Minibinder variants against anaerobic ribonucleoside-triphosphate reductase-activating protein

Target, the bacterial anaerobic ribonucleoside-triphosphate reductase-activating protein: MNTKLNIHAVIPSSRVNGPGARLVVFFQGCGRACPGCFNPETHSFGEREALLVDEIFKRLPKGQAEGITVSGGEPFAQKEGLSLLLKGARERALSTVVYTGFTIEELNKDEAAREALIYIDVLVDGPFIEQEKETTLLARGSSNQRLHFLTNRYTEEDFIMEGKVEVIIKADGAVVETGFSRAPLRAGLGR

Starting minibinder, 63 residues: RRIRIENFDDLTIYVYAEDEEDAEEKAEEFLEEVEEEQGQEFILISSKYDPEEDRLTVSFRRR

The two are predicted to dock like this:
């Protein structure tokens, strides 16, 4: 299989993008360009780094990882590559979490998207809406986004993240940041 | 140089570099920028260099 994925960044191990230590893959390209998006550098469809699935998995550190998280631009803009990546994760006994700007209802109307859904443990669906920033500490960008637990692997409690941020400084000097803000203080925000 | 995520308590910096001293310098420079931009001080919790991965992992907690 010779399908290459257009990838913005790979984080070999992150603890702030879902349960446990996870390989995080940020896809390149997104047609939505949501205002206030966490990953505006991922919006361009220009080629950033073309990787085979096997090349992505070579980025896993030695030692056990719990799973893979796929986010970035829009993972479902590269449906064939996404399905191959998710299948590769299952073959390696890695759990799967995917963030998408589409809704699950939209994805279910597309046969190729449904094929990828088969391999997903948790789907976080819906566009980022800046006015609805997450306030309940769930690992999502905004409250309109829904966590769909498509298998019995996880529950909502597994997705509570408490103001933890990770920064990756690559060998070439490029910087990637990821994670979720602490919820705003209830009474401390100027009423 | 600039961090977009605000209002957090825990920061982990991963630096990929072949030289541990170079990685430590980059992490310190980055942390100083974060502290200045956010007006917050961070306390070092742990630091570990993995030479097989060419990776420094440094964890900080907001003071």
């Amino acid at each position: 299989m010779n399908t290459k994925l257009n990838i913005h960044a790979v984080i070999p191990s992150s603890r702030v993008n879902g349960p446990g230590a996870r390989l995080v893959v940020f896809f390149q390209g997104c047609g939505r360009a949501c205002p206030g998006c966490f990953n505006p550098e991922t919006h361009s469809f220009g080629e950033r780094e073309a990787l085979l699935v096997d090349e992505i998995f070579k980025r896993l550190p030695k030692g056990q990882a719990e799973g893979i998280t796929v986010s970035g631009g829009e993972p479902f803009a590269q449906k064939e590559g996404l399905s191959l990546l998710l299948k590769g994760a299952r073959e390696r006994a890695l759990s799967t979490v995917v963030y998408t700007g589409f809704t699950i209802e939209e994805l279910n109307k597309d046969e190729a998207a449904r094929e990828a859904l088969i391999y997903i443990d948790v789907l976080v669906d819906g566009p980022f809406i800046e006015q609805e920033k997450e306030t309940t500490l769930l690992a999502r960008g905004s409250s309109n986004q829904r966590l769909h637990f498509l298998t019995n692997r996880y529950t909502e409690e597994d997705f509570i993240m408490e103001g933890k941020v990770e920064v990756i400084i690559k060998a070439d000097g490029a910087v990637v940041e990821t994670g979720f803000s602490r919820a705003p203080l209830r009474a401390g925000l100027g009423r | 140089r600039r961090i977009r995520i605000e209002n957090f308590d825990d920061l982990t910096i991963y630096v990929y570099a072949e030289d541990e001293e170079d990685a430590e310098e980059k992490a310190e420079e980055f942390l100083e920028e974060v502290e200045e931009e956010q007006g917050q001080e961070f306390i070092l919790i742990s630091s570990k260099y993995d030479p097989e991965e060419d990776r420094l992992t440094v964890s900080f907690r907001r003071r």

The site centered on the target strand from Gly163 to Lys170, which paired with the binder's first strand through backbone hydrogen bonds. The binder's N-terminal loop lay along target Glu177 to Arg182, its helix covered the hydrophobic Val167, Ile169 and Val175, and a later loop reached Pro61 and Lys62. Every structure and binding effect described here was predicted by computation rather than measured. Each variant was made from the best design so far, called the parent sequence.

The first variant, I3V/D9I/T12I, was predicted to bind far more weakly than the start. Binder Ile3 had touched target Glu177, Asp9 had formed a salt bridge with target Arg182, and Thr12 had paired with the target strand. Removing the salt bridge may have hurt, but the variant could not be placed reliably, and no edit could be singled out.

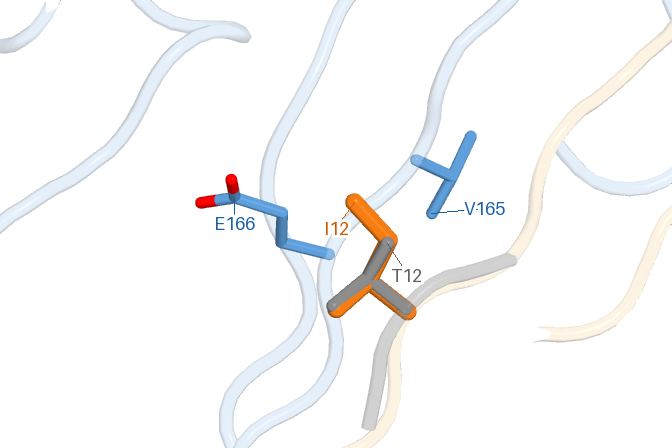
T12I beside target Val165 and Glu166, with the old side chain in gray, the new one in orange and target residues in blue. Only one of the repeated predictions is pictured each time, with dashes for its possible hydrogen bonds; only those that persist from model to model count as bonds in the text.

F8H also came out far behind in the prediction. Binder Phe8 had rested against target Gly163 and Val165, just ahead of the paired strand. The variant had no dependable pose, but the smaller, more polar histidine plausibly made a poor cover for that nonpolar surface.

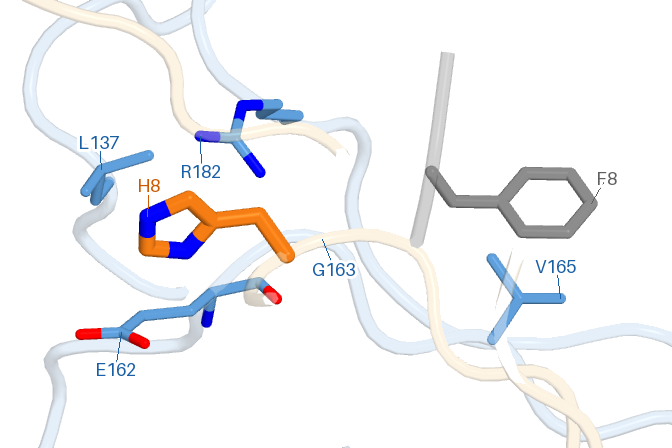
F8H laid onto the parent's pose, near target Gly163, Val165 and Arg182.

I3T/R4P/Y14W underperformed in silico. Binder Ile3 and Arg4 had both touched target Glu177, with Arg4 also bridging to target Glu41, and neither replacement held a steady contact. The pose shifted, and binder Ile5 lost its hold on target Val165 and Glu177. Trp14 kept the strand pairing and reached target Ile11 and Ser13, so the loosened loop seemed the likelier cause.

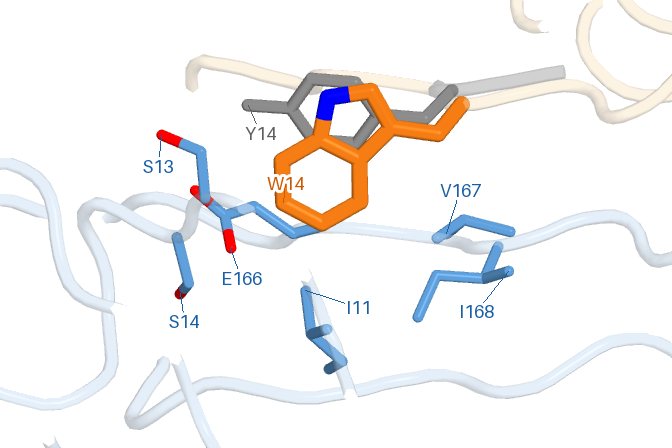
Y14W with target Ile11, Ser13, Glu166 and Ile168.

F30M was computed to be favorable and became the parent sequence. On the binder's helix, methionine covered the same target residues as phenylalanine had: Val167, Ile169 and Val175. No new contact explained the gain, though a flexible side chain may have fitted this patch better than a rigid ring.

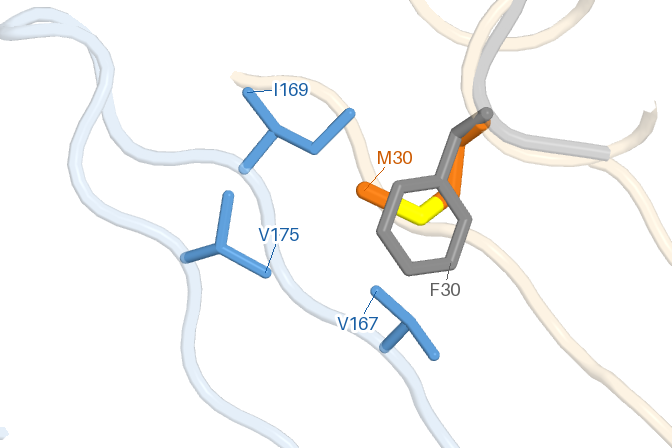
F30M with target Val167, Ile169 and Val175.

D10E/Y14F/M30I left predicted affinity about the same and was not kept. Binder Glu10 preserved the contacts of Asp10. Phe14 lost the tyrosine's hydrogen bond to target Glu166 but touched target Ile11, while Ile30 reached only Ile169 of the hydrophobic patch. Gains and losses may have canceled.

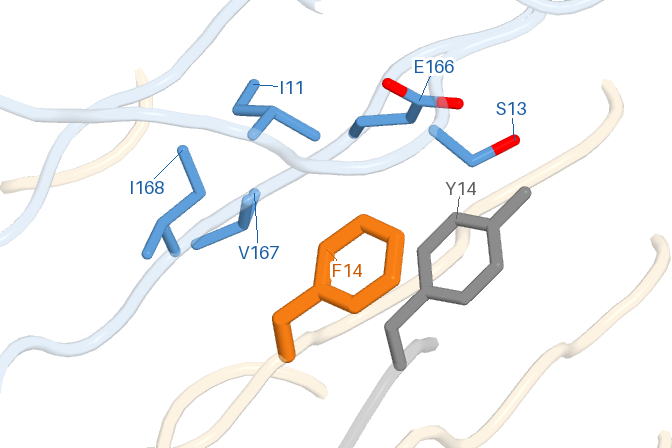
Y14F with target Ile11, Glu166 and Ile168.

K26F made no appreciable difference in the prediction and was set aside. Lysine and phenylalanine alike only grazed target Ile169 from the binder's helix, so the ring apparently found little surface to bury.

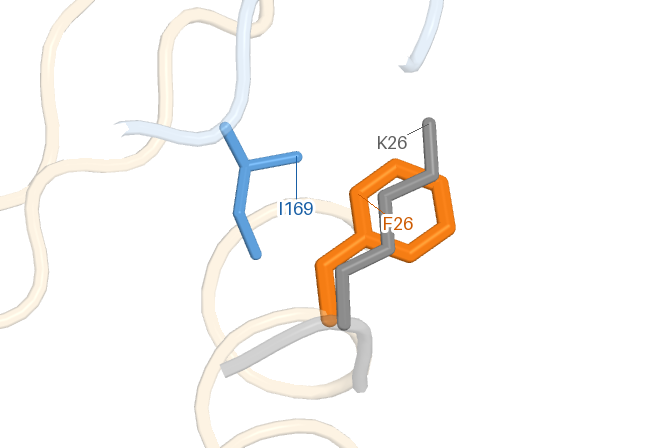
K26F beside target Ile169.

With Y14Q, predicted affinity increased, and the edit was carried forward. Binder Tyr14 had hydrogen-bonded to target Glu166. Glutamine bonded instead to the backbone of target Ser13, while keeping the strand pairing and the contact with Ile168. Its flexible amide probably suited the polar backbone of that neighboring loop.

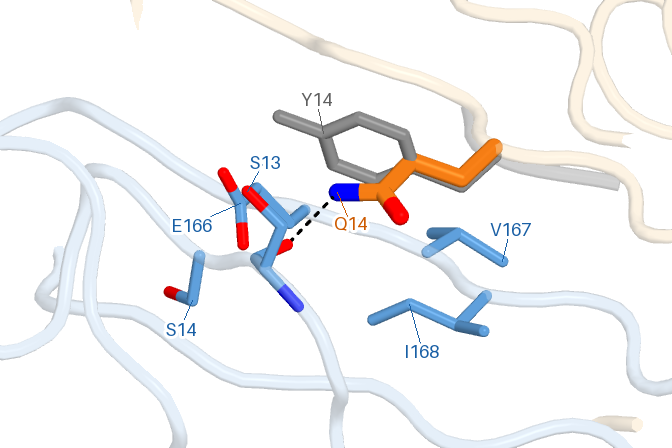
Y14Q with target Ser13, Glu166 and Ile168.

I3F/R4K/I13M was predicted to bind more weakly. Binder Phe3 still touched target Glu177, Lys4 kept the salt bridge to target Glu41 and added contacts with Phe38, and Met13 merely brushed target Val167, as isoleucine had. These contacts did not explain the decline.

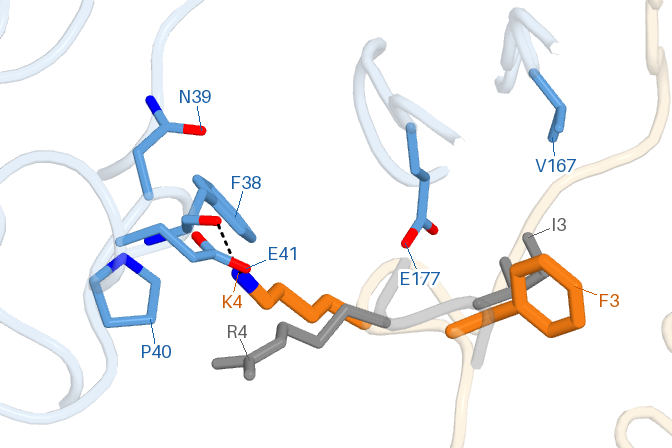
R4K and I3F with target Phe38, Pro40, Glu41 and Glu177.

R1Y/T12I/E53N outperformed the parent sequence in silico and replaced it. Binder Tyr1 lay against target Val175 and hydrogen-bonded to Glu177, where arginine had made little contact. Ile12 kept the contacts of threonine, and Asn53 added packing against target Lys62 to the existing hydrogen bond with its backbone. Binder Gln14 also gained a bond to target Glu166. The credit could not be divided, but T12I, part of the first variant too, was evidently tolerable here.

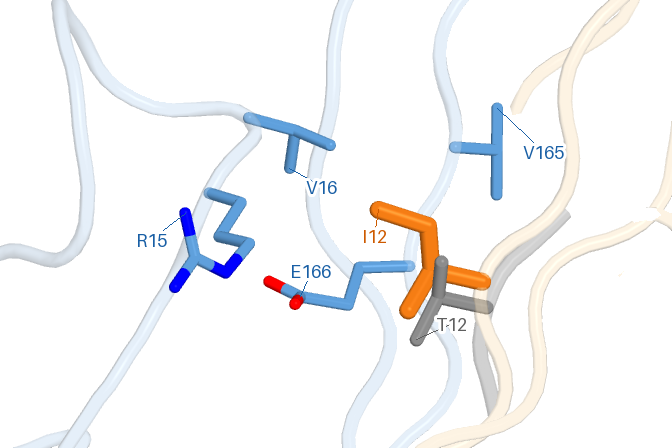
T12I with target Arg15, Val16, Val165 and Glu166.

N53W was computed to be strongly unfavorable. Binder Asn53 had sat against target Pro61 and Lys62. Tryptophan lay along Arg59, Leu60 and Pro61 instead, without the hydrogen bond to the Lys62 backbone, and binder Glu52 lost Lys62 as well. The bulky ring probably displaced a small polar anchor.

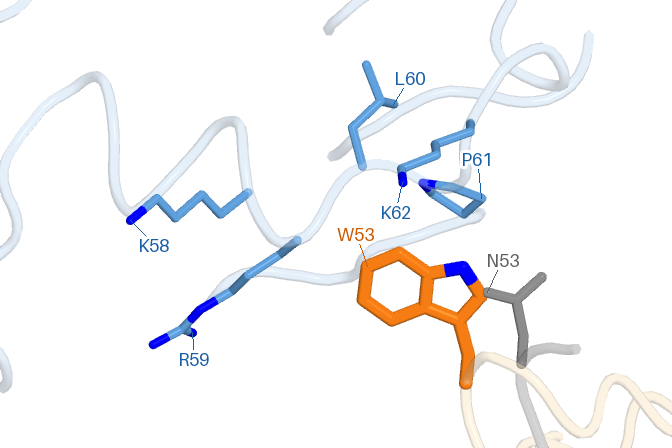
N53W with target Arg59, Leu60, Pro61 and Lys62.

Predicted affinity decreased with D10Y/E52D/N53E. Binder Tyr10 made the same contacts as aspartate, but the shorter Asp52 no longer reached target Lys62, and Glu53 kept its hydrogen bond to that residue while losing the packing. A looser hold on Lys62 was one possible cause.

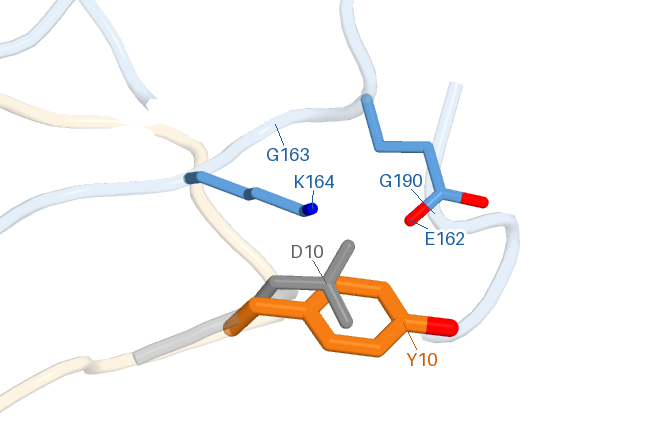
D10Y with target Glu162, Gly163 and Lys164.

The reversion Y1R came out about level in the prediction, and the parent sequence stayed. Arginine gave up the binder's contacts from this position to target Val175 and Glu177, which suggested that they had contributed little to the earlier gain.

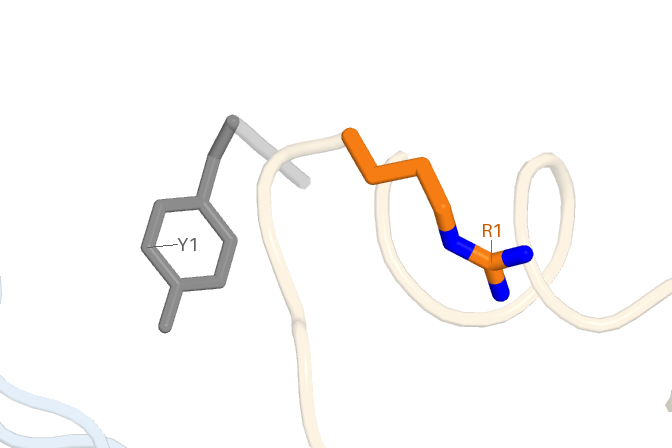
Y1R with the old binder laid onto the new pose and no target residue close enough to draw.

F8Y was computed to be roughly neutral and was not adopted. Binder Tyr8 covered target Gly163 and Val165 just as phenylalanine had. Set beside the histidine result, this suggested that the six-membered ring mattered and that an added hydroxyl was tolerated.

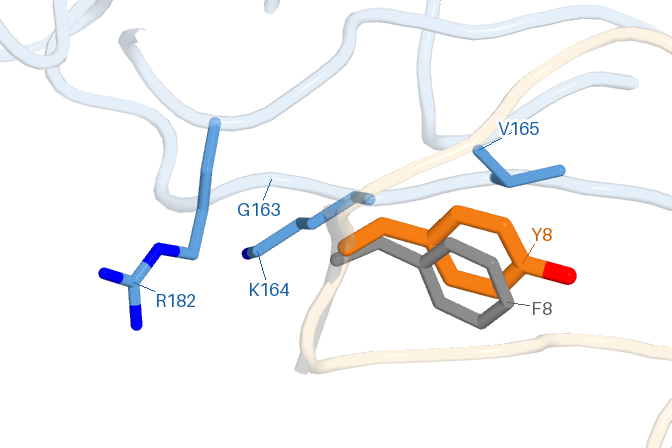
F8Y with target Gly163, Val165 and Arg182.

Y1R/I3L/S59D came out ahead in the prediction and became the parent sequence. Binder Arg1 again made no lasting contact, and Leu3 kept target Glu177 but not Val165. On the binder's third strand, where serine had made no steady contact, Asp59 formed a salt bridge with target Arg15, which now also lay against binder Ile12. Since Y1R alone had been neutral, the new charge pair was a likely contributor, though its effect was not separated from that of I3L.

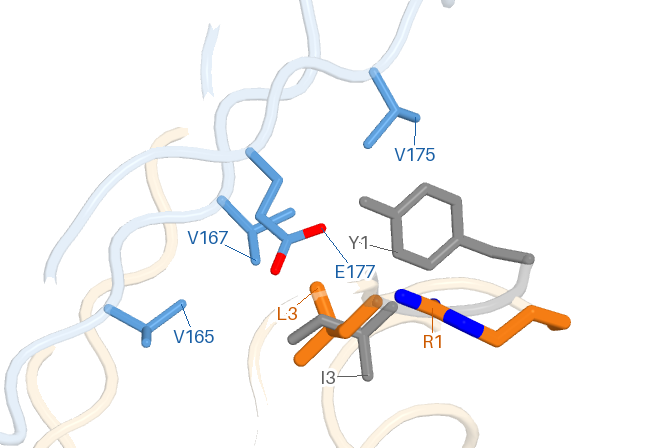
I3L and Y1R with target Val165, Val167, Val175 and Glu177.

I5F was predicted to bind about as tightly as the parent sequence, which was retained. Binder Phe5 covered the same surface as isoleucine, including target Val165, Thr178 and Ser181, but lacked the backbone hydrogen bond to Glu177. The extra bulk appeared to fit without adding anything.

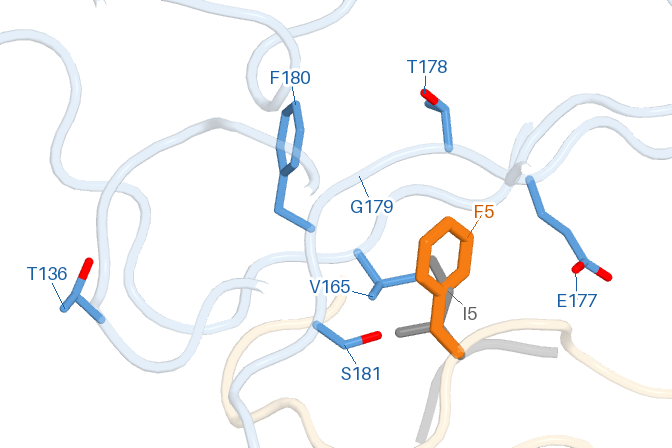
I5F with target Val165, Glu177, Thr178, Gly179 and Ser181.

I12N underperformed in silico. Binder Asn12 kept the strand pairing but lost contact with target Arg15. The salt bridge from binder Asp59 to Arg15 disappeared too, as did the hydrogen bond from binder Gln14 to target Glu166. Isoleucine, which favors strands, may have provided a nonpolar support that positioned both target side chains.

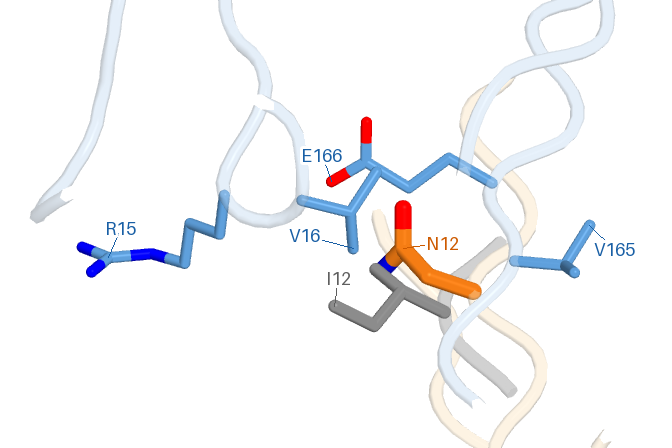
I12N with target Arg15, Val16, Val165 and Glu166.

Q14K/K26V/E52D came out behind in the prediction. Binder Lys14 kept the bond to the target Ser13 backbone and replaced glutamine's hydrogen bond to Glu166 with a salt bridge. Val26 settled against target Ile169, and position 52 remained at the fringe of target Lys62. The contacts offered no clear reason for the loss.

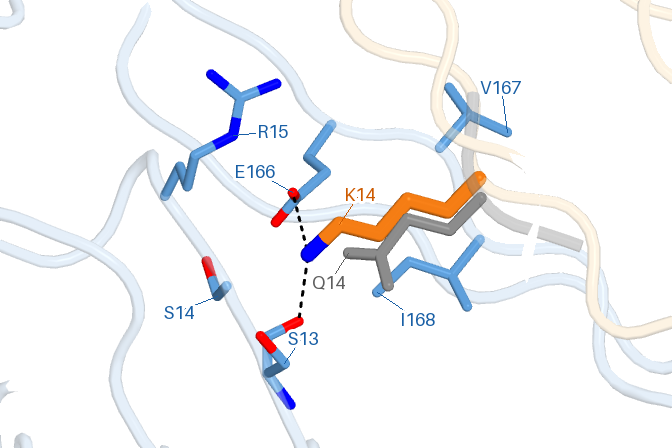
Q14K with target Ser13, Arg15, Glu166 and Ile168.

The best design overall was the Y1R/I3L/S59D variant. It differed from the start by I3L/T12I/Y14Q/F30M/E53N/S59D and was predicted to bind far more tightly, with a confidently modelled interface.

Final design: RRLRIENFDDLIIQVYAEDEEDAEEKAEEMLEEVEEEQGQEFILISSKYDPENDRLTVDFRRR

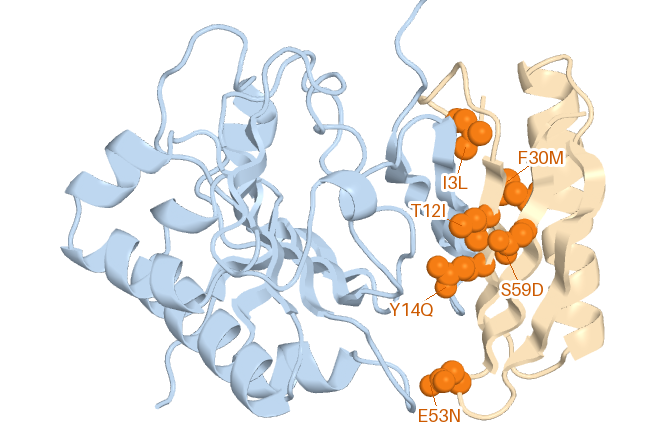
The whole final complex, with the target in pale blue, the binder in pale orange and side chains that differ from the start as orange spheres.

The predictions favored a binder whose residues 9 to 16 paired with the target backbone from Gly163 to Ile169, preceded by a loop held against target Glu177 and Arg182. That loop did best with phenylalanine or tyrosine at 8, and accepted isoleucine or phenylalanine at 5. Elsewhere on the binder, single edits supported isoleucine over asparagine at 12, glutamine at 14 for target Ser13 and Glu166, and methionine at 30 for the hydrophobic patch. Asparagine at 53 beside target Lys62 and aspartate at 59 opposite target Arg15 were also favored, though both arrived with other edits. Aromatic residues at binder positions 1 and 26 added little. The predictions argued most clearly against histidine at 8 and tryptophan at 53, and less directly against proline at 4, losing the acid at 9 or shortening Glu52.